Changing a minibinder one residue at a time

The target is the dinitrogenase iron-molybdenum cofactor biosynthesis protein from Acidobacteriota bacterium.

Target sequence: MIVDGKCPVAEGWAVTVVVAKEDKKEEKCIMKVAVSTLGKTMEDKIDPRFGRAQGFVFYDTESGDSEYTGNGENIALAQGAGTQTAQFIADKGVEMVISGHFGPKAAQVLQTAGIQMKEAEPAWTVKEAIEQLVKG

Starting binder sequence: SRKRELIRLLRKLLRAMEELERRMEKGEVEDEEFRRRARKFLREAEEIVEEAMEELSEEYDDDEDEDIIDDLVDDIEDEIYYARYLLR

Predicted complex (target, then binder):
Amino acid sequence: MIVDGKCPVAEGWAVTVVVAKEDKKEEKCIMKVAVSTLGKTMEDKIDPRFGRAQGFVFYDTESGDSEYTGNGENIALAQGAGTQTAQFIADKGVEMVISGHFGPKAAQVLQTAGIQMKEAEPAWTVKEAIEQLVKG
Amino acid sequence: SRKRELIRLLRKLLRAMEELERRMEKGEVEDEEFRRRARKFLREAEEIVEEAMEELSEEYDDDEDEDIIDDLVDDIEDEIYYARYLLR
Repeated sequence: MIVDGKCPVAEGWAVTVVVAKEDKKEEKCIMKVAVSTLGKTMEDKIDPRFGRAQGFVFYDTESGDSEYTGNGENIALAQGAGTQTAQFIADKGVEMVISGHFGPKAAQVLQTAGIQMKEAEPAWTVKEAIEQLVKG
Repeated sequence: SRKRELIRLLRKLLRAMEELERRMEKGEVEDEEFRRRARKFLREAEEIVEEAMEELSEEYDDDEDEDIIDDLVDDIEDEIYYARYLLR
């Protein structure tokens, strides 16, 4: 079922996670990754902030597809962007999130959801962060 | 109360951080006097956060205000990290 540490092919990254995991216990690779970004694309720089990041690129390691979602609603909160952003990320069903800095409350939410946190070099692009921390 | 006053201070600090960062992003970060003032401001922000954390340790009142303070500290720490990155 698992071949060379790669995950099964997905219909859509969120749907596949729900459907595929009901039947099996497998050695798992990271299929879905969120990366905070100051821009909107794989070629843009990461945002060093997690909780108050401008937005996130969601990357599927199997298909190579990416998708951007803004974080404006969480930034606009009077307080608690970290916790709310962490819950938003958990609701997306990713296995890993990459950013420059994770606050303690955000980290606790992510840990409870079983999501790996990786700290990237702030000067990296989204693509570079994925290559260094997921593929390398 | 002391916790409410601290919440107001932390909210003002967060808004000031946002404005500082907007000015840096628009290019004021290239000015050496601006950079000096920004570094001084960040040291003061770090001190305020540290004092906020110490006051919570000494007096426990009600979980709601402590949760707000903890949330604000988290938010401010994100912005301190980012501002220092912009000043590097």

Nothing here is measured in a laboratory: the structures and the effect of each change are computed predictions.

1. The starting design is the first parent, the best design so far against which a mutant is judged. We change D to N at position 71, in helix 3, where the aspartate touches target Q79 and G80 and forms a salt bridge with target K105. If we introduce this change, what we see is much looser predicted binding. N71 still touches Q79 and G80 but loses K105. Asparagine has nearly the same shape, so the missing negative charge is the likely cause. D71 stays.

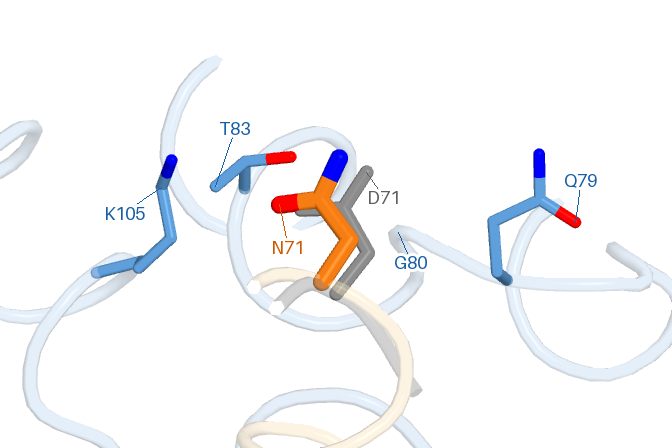
D to N at position 71, with the old side chain in gray, the new one in orange, and target Q79, G80, T83 and K105 in blue. Here and below, any dashes link polar atoms that lie close in one sampled model; the text follows the consensus of the predictions, so the two can differ.

2. Binder E18, in helix 1, forms a salt bridge with target R52. Changing E to L at position 18 is predicted to weaken binding. Leucine rests against R52 but cannot balance its charge, and the bridge from binder E21 to target R49 also disappears. Binder D75 now pairs with R52, apparently without making up the loss. E18 is kept.

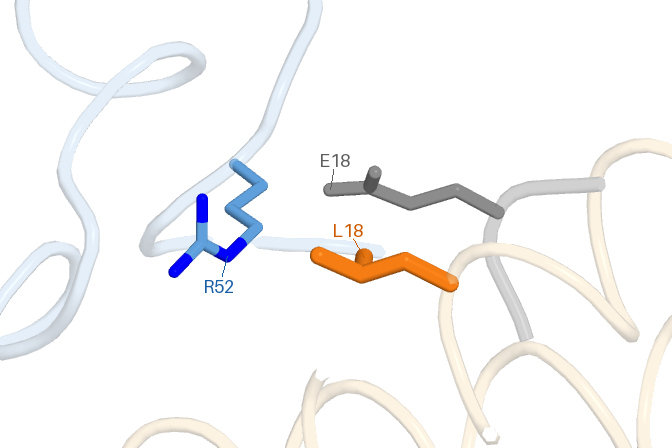
E to L at position 18, beside target R52.

3. Binder E79, in helix 3, forms salt bridges with R49 and R52 in a target loop. Changing E to R at position 79 is expected to render the binder far less potent at binding than the parent. R79 places a positive charge beside R52, which also loses its bridge to binder E18. Repulsion probably takes the place of attraction, and the parent stands.

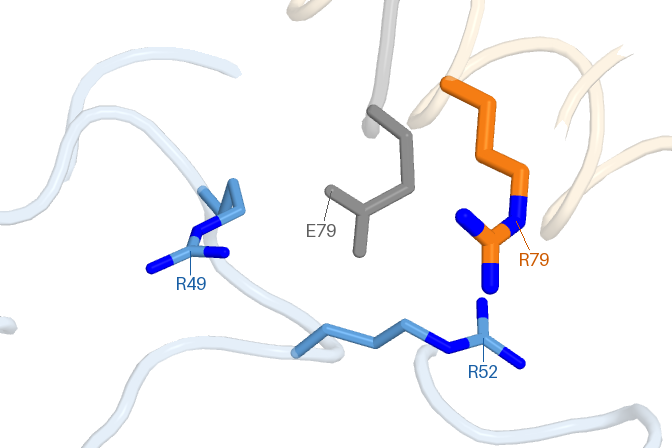
E to R at position 79, with target R49 and R52.

4. Binder K26, in helix 1, makes no lasting contact with the target. If we introduce K to A at position 26, predicted binding holds about steady. Alanine does not engage the target either, which suggests that this side chain matters little to the interface. The change is not carried forward.

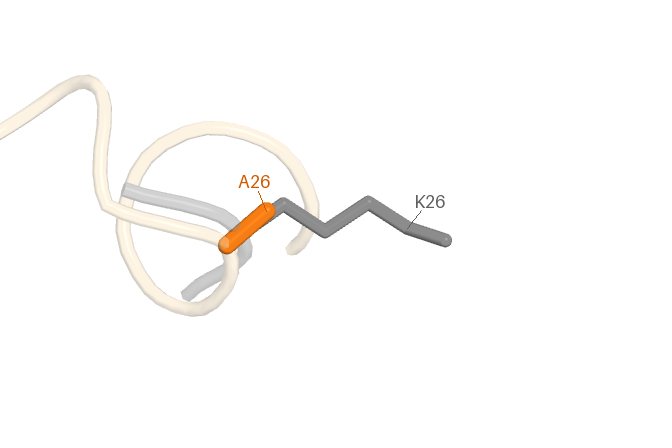
K to A at position 26, with no target residue near enough to draw.

5. Binder D78, in helix 3, lies against target R49 and hydrogen bonds to the backbone of target G51 and R52. Changing D to S at position 78 greatly weakens predicted binding. Serine only grazes target H101 and G103, and binder E21 and E79 lose their bridges to R49. A carboxylate accepts hydrogen bonds well from backbone NH groups, and a short, neutral serine probably cannot hold the loop in the same way. D78 stays.

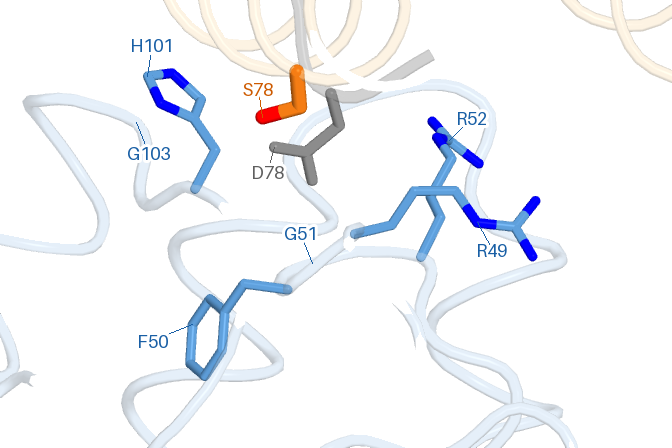
D to S at position 78, with target R49 through R52, H101 and G103.

6. This mutant has D to W at position 78, again replacing the aspartate that bonds to the backbone of target G51 and R52. The change is predicted to make the binder far less potent at binding than the parent. No reliable bound arrangement emerges, so the new contacts are unknown. Tryptophan, like serine, lacks the carboxylate, and its bulk may also crowd the loop. The parent is retained.

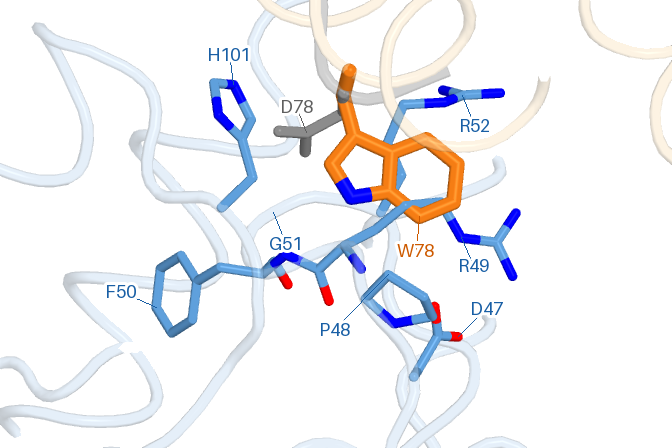
D to W at position 78, with the mutant laid onto the parent's pose beside target D47 through R52 and H101.

7. Binder L20, in helix 1, has no persistent contact with the target. If we introduce L to A at position 20, we see tighter predicted binding. A20 makes no such contact either, although binder D78 now also rests against target R52. A small adjustment in helix packing is possible, but the contacts do not clearly explain the gain. This mutant becomes the parent.

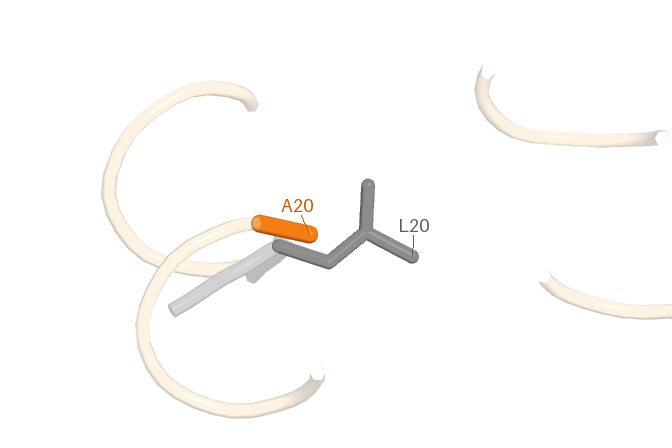
L to A at position 20, with no target residue close enough to show.

8. We change E to D at position 79, where the glutamate pairs with target R49 and R52. This greatly weakens modelled binding. D79 keeps the bridge to R52 but loses R49, and binder L14 no longer touches R52. Aspartate has the same charge but is one methylene group shorter, so this position seems to need reach as well as charge. E79 stays.

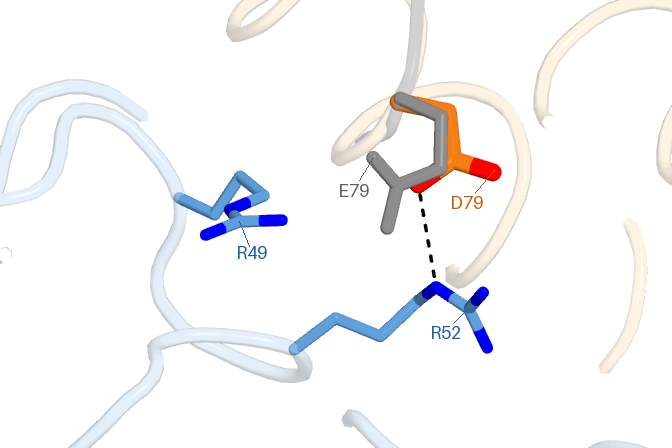
E to D at position 79, with target R49 and R52.

9. Binder Y85, in helix 3, lies against target P48 and P122. Changing Y to Q at position 85 is expected to render the binder less potent at binding than the parent. Glutamine touches the same prolines, while binder D78 loses its packing against target R52. A broad aromatic face probably fits proline rings better than a flexible, polar side chain does. Y85 is kept.

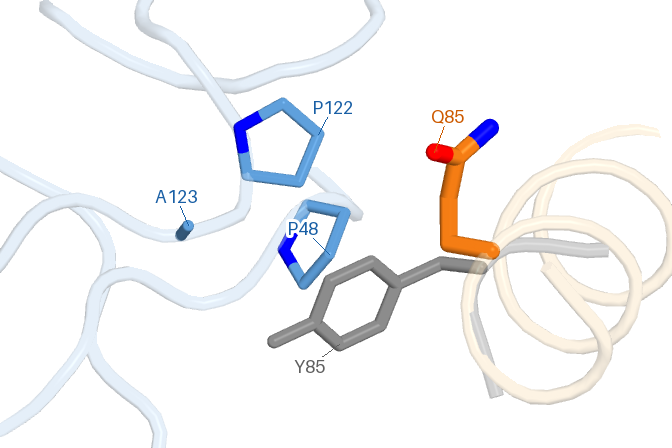
Y to Q at position 85, with target P48, P122 and A123.

10. Binder Y82, in helix 3, sits against target L38, P48 and R49. If we introduce Y to R at position 82, the prediction is much looser binding. The mutant cannot be placed on the target with confidence, so any explanation is tentative. Arginine removes an aromatic ring from a largely nonpolar patch and could bring positive charge near R49. The parent stands.

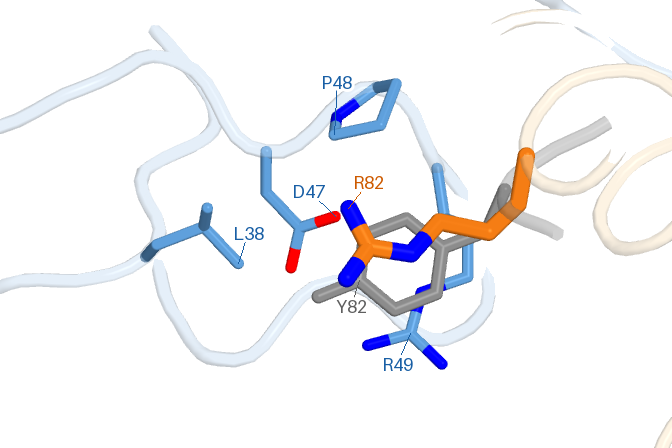
Y to R at position 82, with target L38, D47, P48 and R49.

11. In the parent, D74 in helix 3 touches target K105. Changing D to E at position 74 strengthens predicted binding. E74 lies along target G103, P104 and K105 and hydrogen bonds to the backbone of target K105 and A106. These residues sit at the start of a helix, where exposed NH groups suit a negative charge, and the longer side chain probably reaches them more easily. This mutant, carrying A20 and E74, becomes the parent.

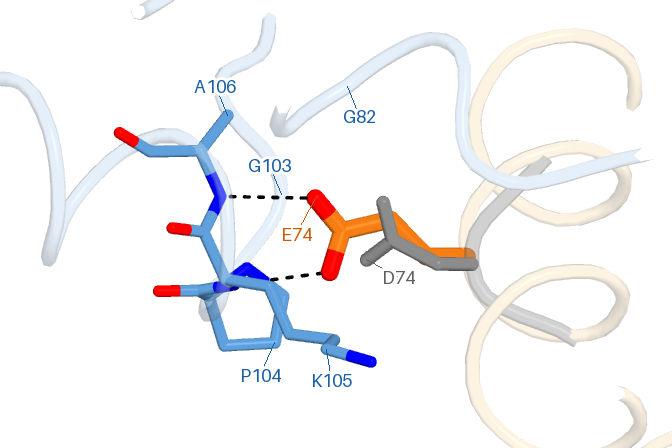
D to E at position 74, with target G82 and G103 through A106.

12. Binder Y81, in helix 3, rests against target P48, G100 and H101. Changing Y to W at position 81 is predicted to leave the binder less potent at binding than the parent. Tryptophan touches the same residues, but other contacts shift. Binder D78 gains a hydrogen bond to target H101 while losing its contact with target R49 and its bond to the backbone of target G51. Binder E25 replaces E21 as a partner of R49, and binder D75 pairs with target R52. The larger ring may disturb the seating of D78. Y81 stays.

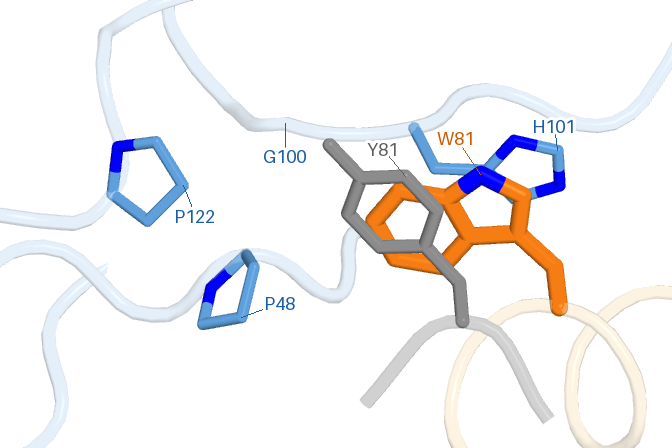
Y to W at position 81, with target P48, G100, H101 and P122.

13. This mutant has E to P at position 79, replacing the glutamate that bridges to target R49 and R52. If we introduce this change, we see much looser computed binding. P79 makes no lasting target contact, and packing is lost between binder D75 and target R52 and between binder Y85 and target P48. Proline removes the charge and, lacking a backbone NH, probably distorts helix 3 as well. E79 is kept.

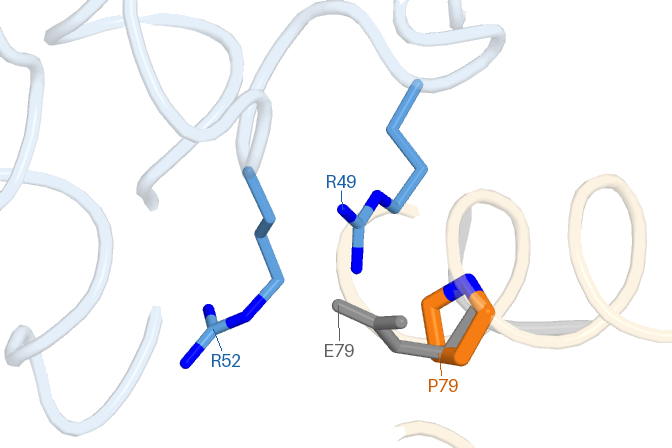
E to P at position 79, with target R49 and R52.

14. Binder Y60 lies in a loop and does not consistently touch the target. Changing Y to K at position 60 leaves predicted binding essentially unchanged. Lysine also stays out of the interface, which probably explains why such different chemistry is tolerated. The parent keeps Y60.

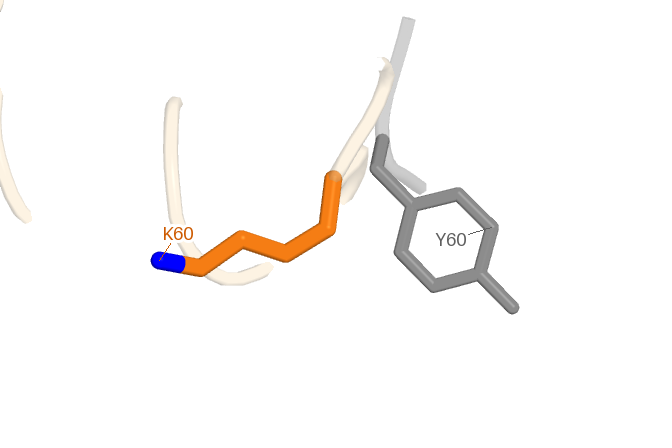
Y to K at position 60, with no target residue near enough to draw.

15. In the parent, D70 in helix 3 forms a salt bridge with target K105. Changing D to A at position 70 is expected to leave the binder about as potent at binding as the parent. Alanine only brushes K105, so the bridge appears dispensable, perhaps because binder D71 still pairs with that lysine. The change is not adopted.

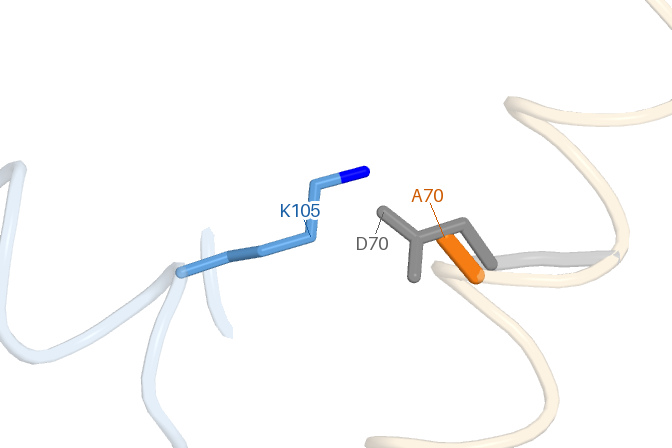
D to A at position 70, beside target K105.

16. Binder V29, in a loop, makes no regular contact with the target. If we introduce V to I at position 29, predicted binding stays about level. Isoleucine makes none either, and a conservative change outside the interface probably has little to disturb. V29 stays.

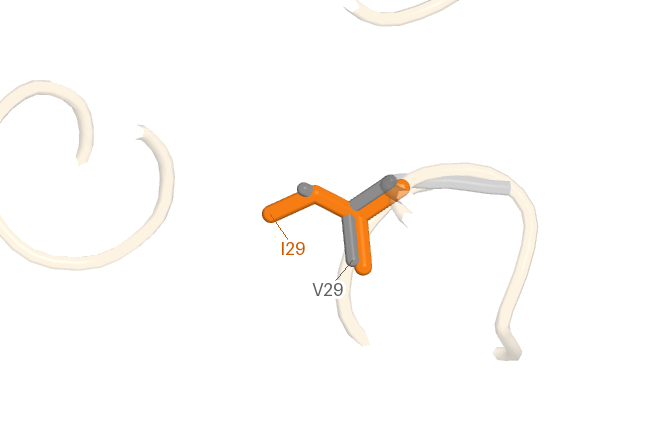
V to I at position 29, with no target residue close enough to show.

The best design is mutant 11, which carries L to A at position 20 and D to E at position 74. It is predicted to bind far better than the starting design, and its interface is modelled with confidence.

Final binder sequence: SRKRELIRLLRKLLRAMEEAERRMEKGEVEDEEFRRRARKFLREAEEIVEEAMEELSEEYDDDEDEDIIDDLVEDIEDEIYYARYLLR

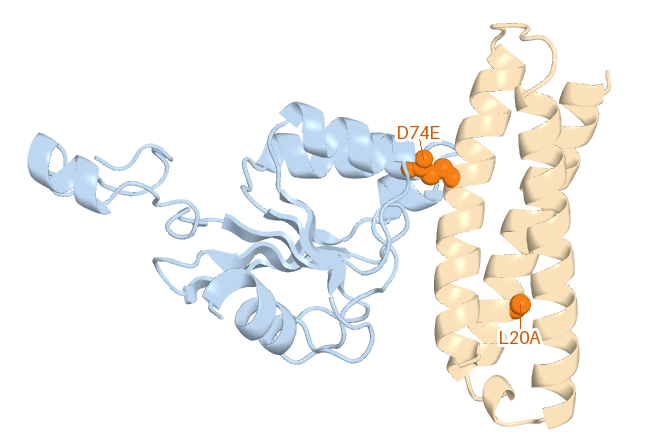
The final complex, with the target in pale blue, the binder in pale orange and the side chains that differ from the start as orange spheres.

Against this target, the predictions favor an unbroken helix 3 that presents acidic side chains followed by aromatic ones. Binder D71 pairs with target K105, and binder E79 has the length to reach target R49 and R52, with E18 in binder helix 1 adding support at R52. Other carboxylates hold the target's backbone: binder D78 at G51 and R52, and binder E74, preferred over aspartate, at K105 and A106. Tyrosines at binder positions 81, 82 and 85 cover the surface around target P48. Alanine is favored over leucine at binder position 20, for reasons that remain unclear.

The predictions disfavor removing the binder's charge at 18, 71 or 78, and placing a shorter acid, an arginine or a proline at 79. They also disfavor tryptophan at 81, arginine at 82 and glutamine at 85. Binder positions 26, 29, 60 and 70 tolerate the changes tried, with no clear predicted gain.